Target, a bacterial tetratricopeptide repeat protein (possibly a single domain of it): EDLSPSINLAHAYNAIGGVYDLLEKDSKSFEYYQKALKQFKIYGNLKAQALAYNNLGLLMQRQGNIKDALDFMLQAQEIFESEQEV

Starting antibody Fv: VH: EVKLEESGGGLVQPGGSMKLSCATSGFSFNILGIDWVRQSPEKGLEWVAEIWILGPLVATYYAESVKGRFTISRDDSKRRVYLQMNTLRAEDTGIYYCTGDDLLGPYELYWGQGTLVTVSA VL: DVVMTQTPLSLPVSLGNQASISCRSSQSLLYDEGNSVLHWYLQKPGQSPKLLIYKVSNRESGVPDRFSGSGSGTDFTLKISRVEAEDLGVYFCSQPLYDPPTFGSGTKLEIK

The predicted pose of the binder on its target:
């Protein structure tokens, strides 16, 4: 669907990724989570970026990549910590 | 330190094929986004294709002008991204750059030095 | 696709003078109520493009403060307050907001 970019659209992409994640359709879940992350990086929304990283980490966990999932989630935590230092 | 190096360009006839390579180093490979952008005198800078990688999961996107003719792919063991270009046309002539984004850094794009592709009869 | 129109295409300028480059988009680049996204790149002769200004007005690391960006919506400007010889090259604006990302045609800065 070809919608105008907005923060609401980025949140919608993230929600759609979550639905596909629940359905265990990993490729589609990744596609939509990635679309959300790309937009969150443009907007500079560190909290939303960290949420997207956590969602991608959970998807990696289902793929059996536990070590990579943990590393990804820890990187998301580092983003939260850097924001708190401001 | 992120580094991108393109290779594989050269002279090719219309209708021919060519495979470009983008060597990547210094990335954290939890997630990787690589784009191909080409530059020609007539059209300037033009986005071509994008690959996103998360472990075994891949998402690919193509400019309409190259869809069905170009394929972007990866080789994780060599840390390379490829652009397979088929059914080449004169309009595909240009310098091809790969660009990358470090997920954890500021909004910053890394560019390789480019590889020239010339499609000429 | 979002069309990015740059003016002028060629900008001869004397050293020490101000240069001003305009970029106009065919669609608004606002992503919320007051924030726009547009990047500026400089391609020096024989080199690949390098990020200069991101998100309208933010200088990339190592970019001198004589470079400034401004604008919103569809109209954006890059200014160089005191042009130096190292500023030669082609300047591109770029929008990353809409797919596909698109670039302006470029403005060649020429030292007179």
């Amino acid at each position: 669907e070809d919608l105008s970019p907005s923060i609401n659209l980025a949140h919608a992409y993230n929600a759609i990724g979550g639905v596909y994640d629940l359905l265990e359709k990993d490729s589609k879940s990744f596609e939509y989570y990635q679309k959300a992350l790309k937009q969150f990086k443009i907007y500079g929304n560190l909290k939303a970026q960290a949420l997207a990283y956590n969602n991608l980490g959970l998807l990696m966990q289902r793929q059996g990549n536990i070590k990579d999932a943990l590393d990804f989630m820890l990187q998301a935590q580092e983003i939260f910590e850097s924001e708190q230092e401001v | 330190e992120v580094k991108l190096e393109e290779s594989g360009g050269g002279l090719v006839q219309p209708g021919g094929s060519m495979k470009l390579s983008c060597a990547t180093s210094g990335f954290s490979f939890n997630i990787l986004g690589i784009d191909w952008v080409r530059q020609s005198p007539e059209k300037g800078l033009e986005w071509v294709a994008e690959i996103w990688i998360l472990g075994p999961l891949v998402a690919t996107y193509y400019a309409e002008s190259v869809k069905g003719r170009f394929t972007i792919s990866r080789d994780d063991s060599k840390r390379r991204v490829y652009l397979q270009m088929n059914t080449l046309r004169a309009e595909d002539t240009g310098i091809y750059y790969c660009t990358g984004d470090d997920l954890l850094g500021p909004y910053e794009l890394y560019w390789g030095q480019g590889t020239l592709v010339t499609v000429s009869a | 696709d979002v069309v990015m129109t740059q003016t002028p295409l060629s900008l001869p300028v004397s050293l020490g003078n101000q240069a001003s480059i305009s970029c106009r988009s065919s669609q608004s680049l606002l992503y919320d109520e007051g924030n726009s996204v547009l990047h500026w790149y400089l391609q020096k002769p024989g080199q690949s493009p390098k990020l200069l200004i991101y998100k309208v007005s933010n200088r990339e690391s190592g970019v001198p403060d004589r470079f400034s960006g401004s604008g919103s919506g569809t109209d954006f400007t890059l200014k160089i307050s005191r042009v130096e010889a190292e500023d030669l090259g082609v300047y591109f604006c770029s929008q990353p907001l809409y797919d596909p990302p698109t670039f302006g045609s470029g403005t060649k800065l020429e030292i007179k």

The site was a largely helical surface with neighboring loops. At the start, CDR-H2 covered a hydrophobic patch around target F30, CDR-H1 and CDR-H3 reached toward target Y53, F72 and Q75, and VL lay against target P5, I42 and Y43. Salt bridges joined VH E50 and VL D99 to target K38, and VH D101 to target K41.

None of these antibodies was made or assayed, so every structure and binding effect is a prediction. Residues are numbered sequentially along each chain, and the parent is the best design at the time of each comparison.

## Variant 1: VH L57I

VH L57I left predicted affinity about the same. In CDR-H2, isoleucine kept leucine's contacts with target D26, F30 and Q63 but not with L59, while the CDR-H3 backbone gained hydrogen bonds to target K41. Either branched hydrophobic side chain apparently served, and the parent was retained.

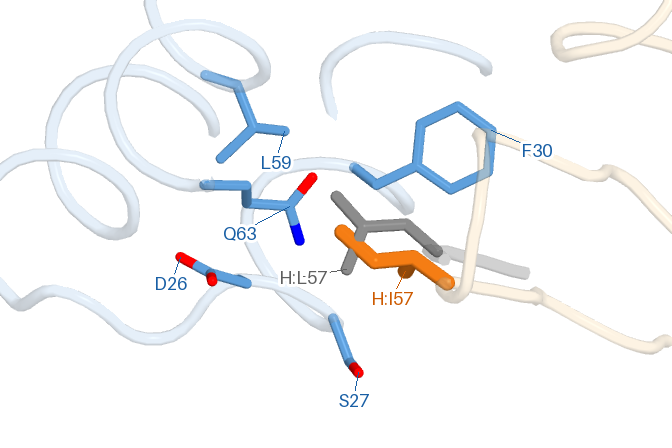
VH L57I near target D26, F30, L59 and Q63, with the old side chain in gray, the new one in orange and target residues in blue. The close-ups each come from a single predicted structure, whose polar contacts are dashed; the text follows the consensus of the predictions, so the two can differ.

## Variant 2: VH L104F

VH L104F was expected to enhance affinity. This CDR-H3 leucine had rested against target Y53 and Q75; phenylalanine kept those contacts and also reached F72 and I79. The larger, flat ring probably covered this partly aromatic surface more fully. The variant became the parent.

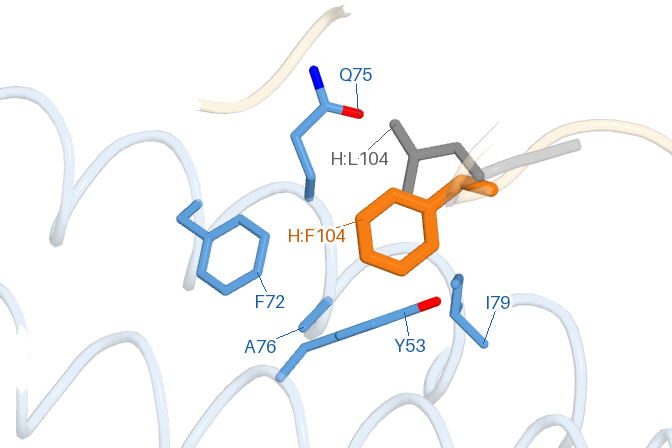
VH L104F with target Y53, F72, Q75, A76 and I79.

## Variant 3: VH I31F and I53L

With VH I31F and I53L, the antibody was a far poorer predicted binder. I31 in CDR-H1 had packed against target F72, whereas I53 in CDR-H2 only grazed target F30. The variant could not be placed reliably on the target, leaving no new contacts to interpret and no way to tell which mutation mattered. Both were discarded.

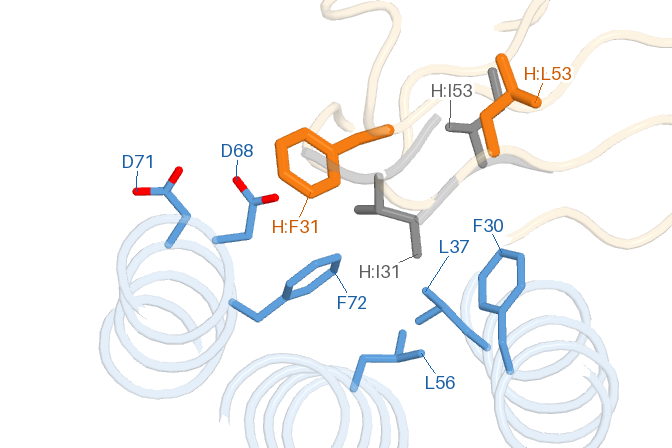
VH I31F and I53L among target F30, L37, L56, D68, D71 and F72.

## Variant 4: VL D32S

VL D32S came out behind in the prediction and was dropped. Neither residue at this CDR-L1 position touched the target consistently. Elsewhere, VL K55 lost its hydrogen bond to the backbone of target Y43, and VH F29 gained contact with target D71. The aspartate may have helped organize the VL surface, although the contacts offered no direct explanation.

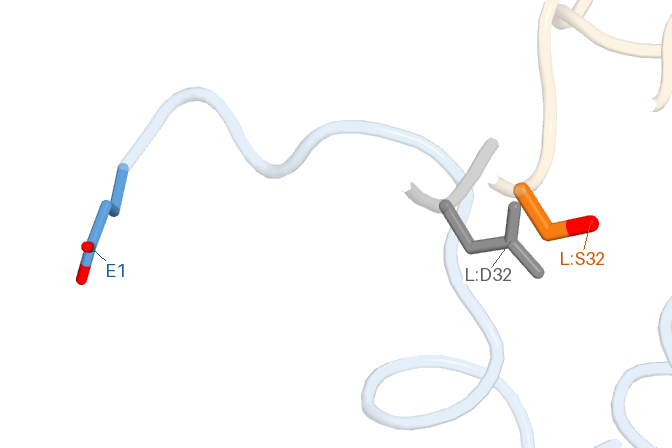
VL D32S shown with target E1.

## Variant 5: VL L97E

The calculation favored VL L97E, which was carried forward. Leucine in CDR-L3 had packed on target P5 and Y43. Glutamate instead lay against target S6 and hydrogen-bonded to it, keeping the backbone bond to Q39. Nearby, VL Y31 formed a backbone-to-backbone hydrogen bond with target I7, and VL K55 settled against Y43. A long polar side chain seemed to suit this region, where target hydroxyl groups offered bonding partners.

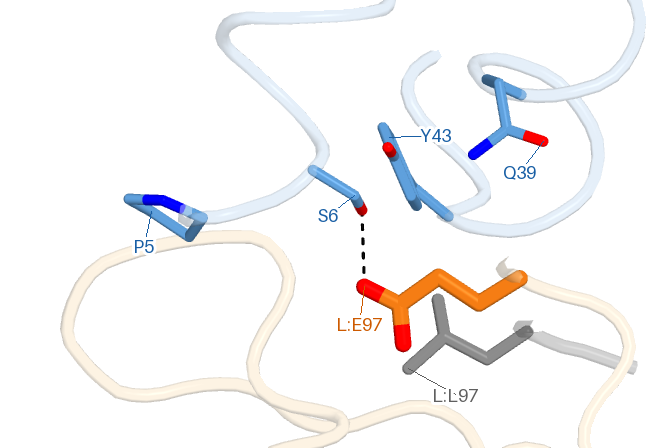
VL L97E with target P5, S6, Q39 and Y43.

## Variant 6: VH L57K, L103P and Y107L

Together, VH L57K, L103P and Y107L were expected to reduce affinity greatly, and the parent stood. L57 had lain on target D26, F30, M60 and Q63. In CDR-H3, the L103 backbone had bonded to target K41 and Y53, and Y107 had packed on K41 and I42. No dependable complex emerged for the variant. Proline restricts the backbone and lacks an amide hydrogen, and lysine brought charge to a partly hydrophobic patch, but neither could be singled out.

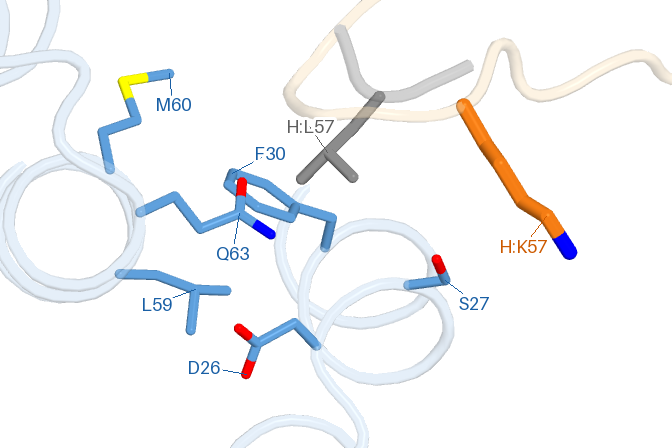
VH L57K with target D26, S27, F30, L59, M60 and Q63.

## Variant 7: VL L30V

VL L30V finished roughly level with the parent in silico and was not adopted. The CDR-L1 leucine had only brushed target P5 and S6; with valine, the backbone hydrogen-bonded to target S4. Side-chain size appeared to matter little at this peripheral position.

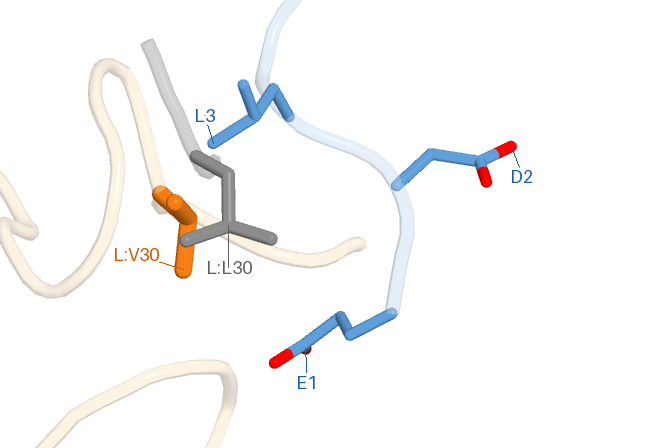
VL L30V beside target E1, D2 and L3.

## Variant 8: VH L54K and L103F, VL Y31I

The combination of VH L54K, VH L103F and VL Y31I underperformed in silico. Lysine in CDR-H2 preserved leucine's packing on target F30, M60 and F72 and added a salt bridge to D68. F103, however, touched target L37 and gave up the backbone bonds to K41 and Y53. VL I31 packed on target I7 and Y43 without tyrosine's hydrogen bonds to their backbones, and VH Y107 left target K41 and I42. These losses plausibly outweighed the new ion pair, and the set was rejected.

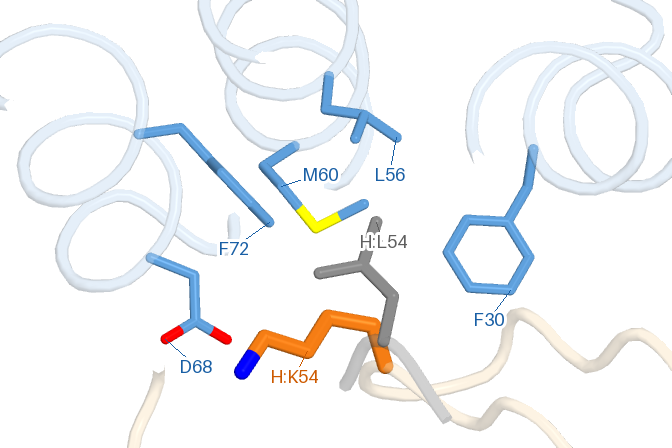
VH L54K with target F30, L56, M60, D68 and F72.

## Variant 9: VL Y31I and P96Y

VL Y31I paired with P96Y fell far behind in the prediction, so neither was kept. Isoleucine still packed on target Y43, but the hydrogen bonds to the I7 and Y43 backbones again disappeared. In CDR-L3, P96 had rested on target I42, which tyrosine scarcely touched. VH L103 and F104 also lost their hold on target Y53. The repeated loss of bonds suggested a role for VL Y31, though its replacement was never tested alone.

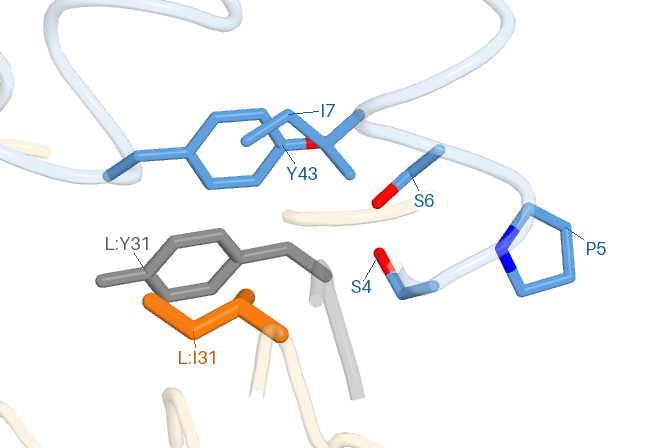
VL Y31I with target S4, P5, S6, I7 and Y43.

## Variant 10: VH P56S and Y107L, VL L30V

VH P56S, VH Y107L and VL L30V gave a better predicted binder, which became the parent. In CDR-H2, serine hydrogen-bonded to target Q63, which proline had hardly reached. L107 kept tyrosine's packing on target K41 and I42 and extended it to K38, while VL V30 made no lasting contact. VH F104 traded target D71 and F72 for L46, and VL E97 lost its bond to S6.

Since L30V had been neutral alone, the VH mutations were the likelier contributors, but they could not be separated. Y107L was evidently tolerable here, despite its presence in variant 6.

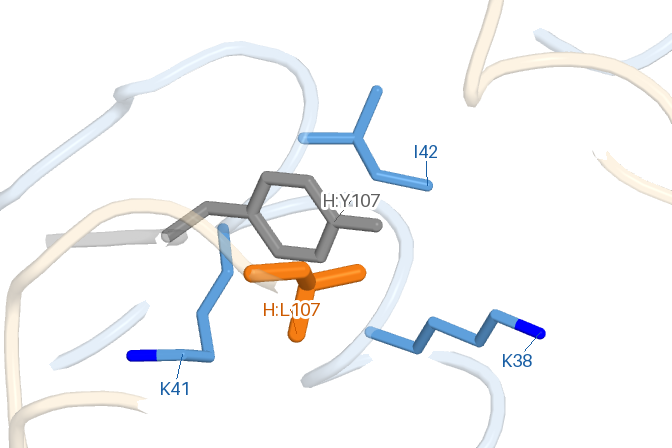
VH Y107L with target K38, K41 and I42.

## Variant 11: VH G33E and V58S

VH G33E with V58S outperformed the parent in silico and replaced it. Position 33 in CDR-H1 had no stable target contact before or after, and position 58 in CDR-H2 remained at the fringe of target F30. Their neighbors shifted, however: VH W52 exchanged target F30 for L37, VH L54 exchanged M60 for Q34 and L37, and VH L57 left D26. The benefit may have come indirectly from a reseating of CDR-H2, with neither mutation individually credited.

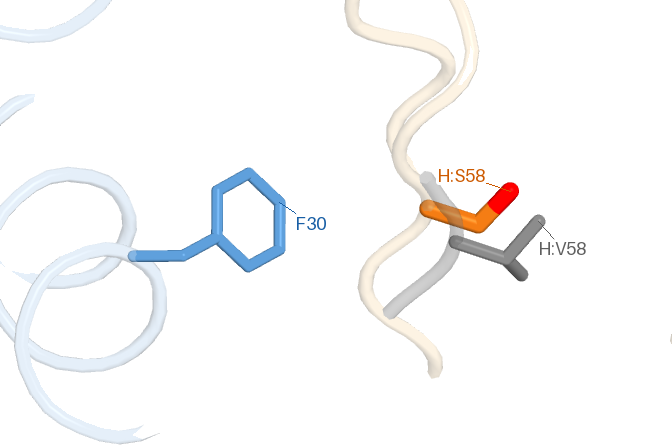
VH V58S near target F30, with the old binder laid onto the new pose.

## Variant 12: VH S28Q

The calculation was essentially indifferent to VH S28Q. Serine in CDR-H1 had no persistent partner, and the longer glutamine just skimmed target Q75. So marginal a contact presumably added little, and the parent was unchanged.

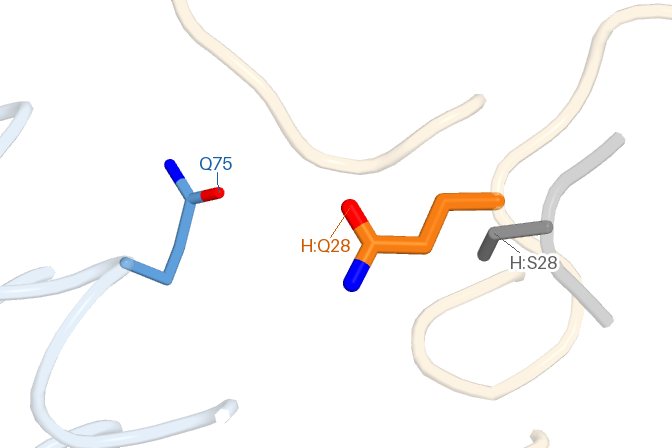
VH S28Q near target Q75.

## Variant 13: VH L103Q

VH L103Q was disfavored by the calculation and set aside. Leucine had packed on target K41 while its backbone bonded to Y53; glutamine offered only a backbone bond to K41. CDR-H2 also shifted, with VH L54 leaving target Q34 and L37 and VH S56 losing a bond it had by then formed to target N65. Leucine probably suited the hydrocarbon stem of the lysine better than a polar amide did.

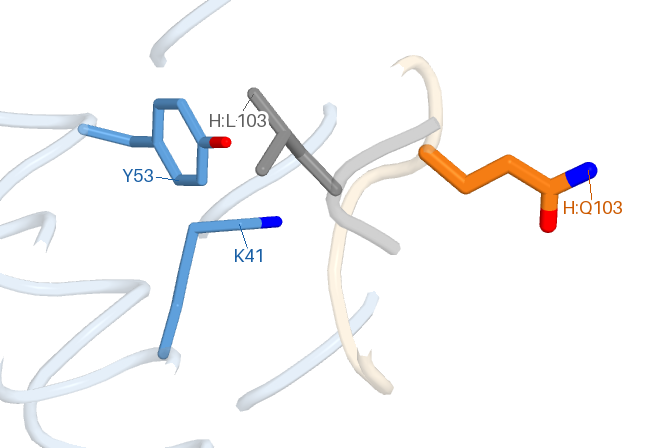
VH L103Q with target K41 and Y53.

## Variant 14: VH L103Q, VL Y98H

Combining VH L103Q with VL Y98H was expected to reduce affinity. Q103 again replaced packing on target K41 and the bond to Y53 with a backbone bond to K41. In CDR-L3, histidine did not maintain tyrosine's contact with target P5. Because L103Q was already unfavorable alone, the histidine's own effect remained uncertain. The parent was kept.

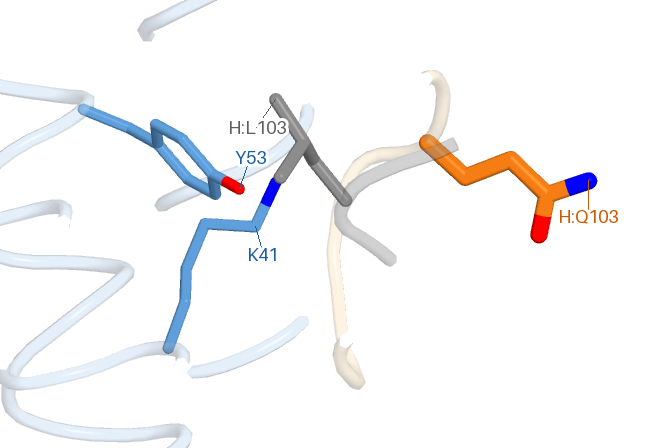
VH L103Q, from the double mutant, beside target K41 and Y53.

## Variant 15: VH L54F, VL E97D

VH L54F and VL E97D made a poorer predicted binder and were not retained. Phenylalanine kept leucine's contacts with target F30, Q34, L37 and F72 and added L56. Aspartate, like the parent's glutamate, packed on target P5 and Y43 and hydrogen-bonded to Y43. These local contacts did not explain the result. Neighbors may have been displaced, since VH W52 lost target L37, VH A59 lost Q34 and VL V37 lost Y43.

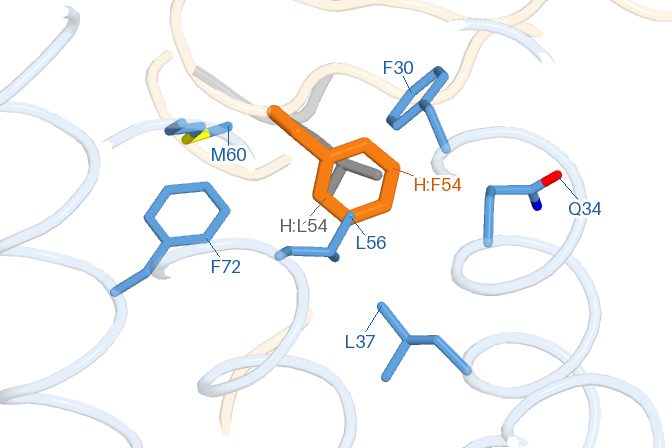
VH L54F among target F30, Q34, L37, L56, M60 and F72.

## Variant 16: VH L32T, D102R and L103Q

The VH triple mutant L32T, D102R and L103Q underperformed by a wide margin in silico and was discarded. Position 32 in CDR-H1 remained without a steady partner. In CDR-H3, D102 had likewise lacked one, and arginine came just within reach of target K41, where like charges may have repelled. Q103 kept only glancing contact with target K41 and Y53, and VH N30 lost its hydrogen bond to target D71. The deficit exceeded that of L103Q alone, implicating at least one of the other mutations.

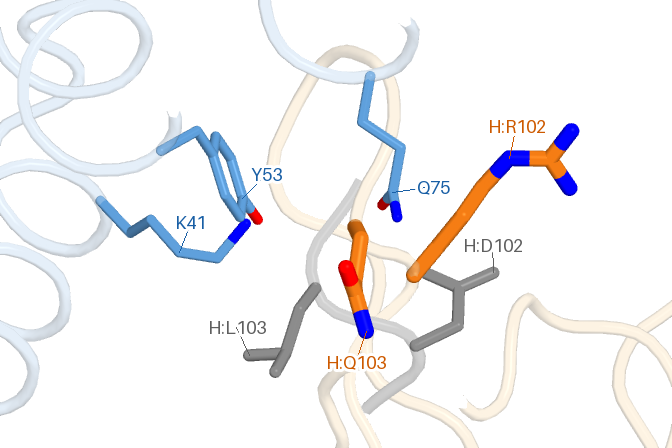
VH L103Q and D102R with target K41, Y53 and Q75.

## Variant 17: VH D101P and L103Q, VL E97L

The calculation strongly disfavored VH D101P, VH L103Q and VL E97L together. Proline removed the CDR-H3 salt bridge to target K41. VL L97 touched target P5 but lost glutamate's packing and hydrogen bond with Y43. Q103 did make backbone bonds to target K41 and Y53 and packed on Y53, which apparently could not compensate. The lost ion pair was a plausible contributor, but the other mutations each opposed an earlier preference. None was kept.

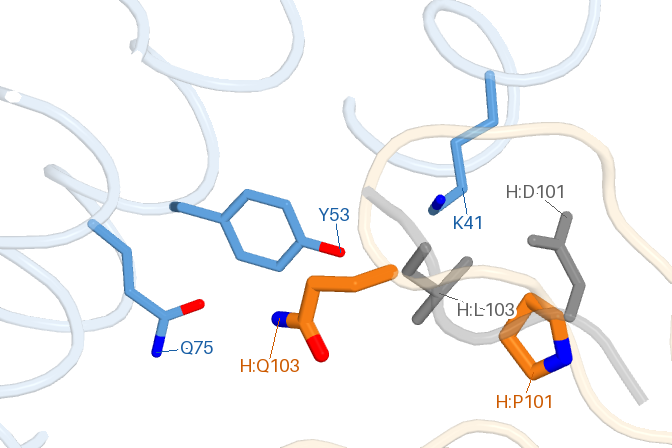
VH L103Q and D101P with target K41, Y53 and Q75.

## The resulting design and its interface

Variant 11 was the best design overall, a far better predicted binder than the start, with a confidently modelled interface. It carried VH G33E, P56S, V58S, L104F and Y107L, and VL L30V and L97E.

Final sequences: VH: EVKLEESGGGLVQPGGSMKLSCATSGFSFNILEIDWVRQSPEKGLEWVAEIWILGSLSATYYAESVKGRFTISRDDSKRRVYLQMNTLRAEDTGIYYCTGDDLFGPLELYWGQGTLVTVSA VL: DVVMTQTPLSLPVSLGNQASISCRSSQSLVYDEGNSVLHWYLQKPGQSPKLLIYKVSNRESGVPDRFSGSGSGTDFTLKISRVEAEDLGVYFCSQPEYDPPTFGSGTKLEIK

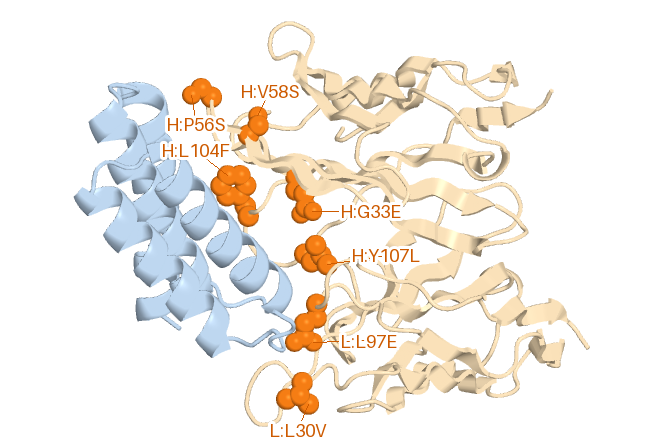
The whole final complex, with the target in pale blue, the binder in pale orange and side chains that differ from the start as orange spheres.

The predictions favored acidic partners for the target's lysines: VH E50 and VL D99 for K38, and VH D101 for K41. Beside them, CDR-H3 did best with leucine at 103, lying on target K41 with its backbone bonded to Y53, and phenylalanine at 104, finally resting on Q75. Hydrophobic VH I31, W52 and L54 covered the surface formed by target F30, Q34, L37, Y53 and F72. Polar groups lined its edge, with VH S56 bonding to target N65 and D68, VH N30 to D71 and framework VH Y61 to Q34.

Around target Y43, the favored side chains could both pack and hydrogen-bond, as VL Y31, K55 and E97 did, while VL V37 and P96 covered I42. VH 28 and VL 30 tolerated the changes tried, and VH 57 accepted isoleucine.

The calculations argued against glutamine at VH 103 and serine at VL 32. Less certainly, because these mutations came in groups, they discouraged proline at VH 101 or 103, positive charge near target K41, removal of VL Y31, and bulkier rings at VH 31, VH 54 or VL 96.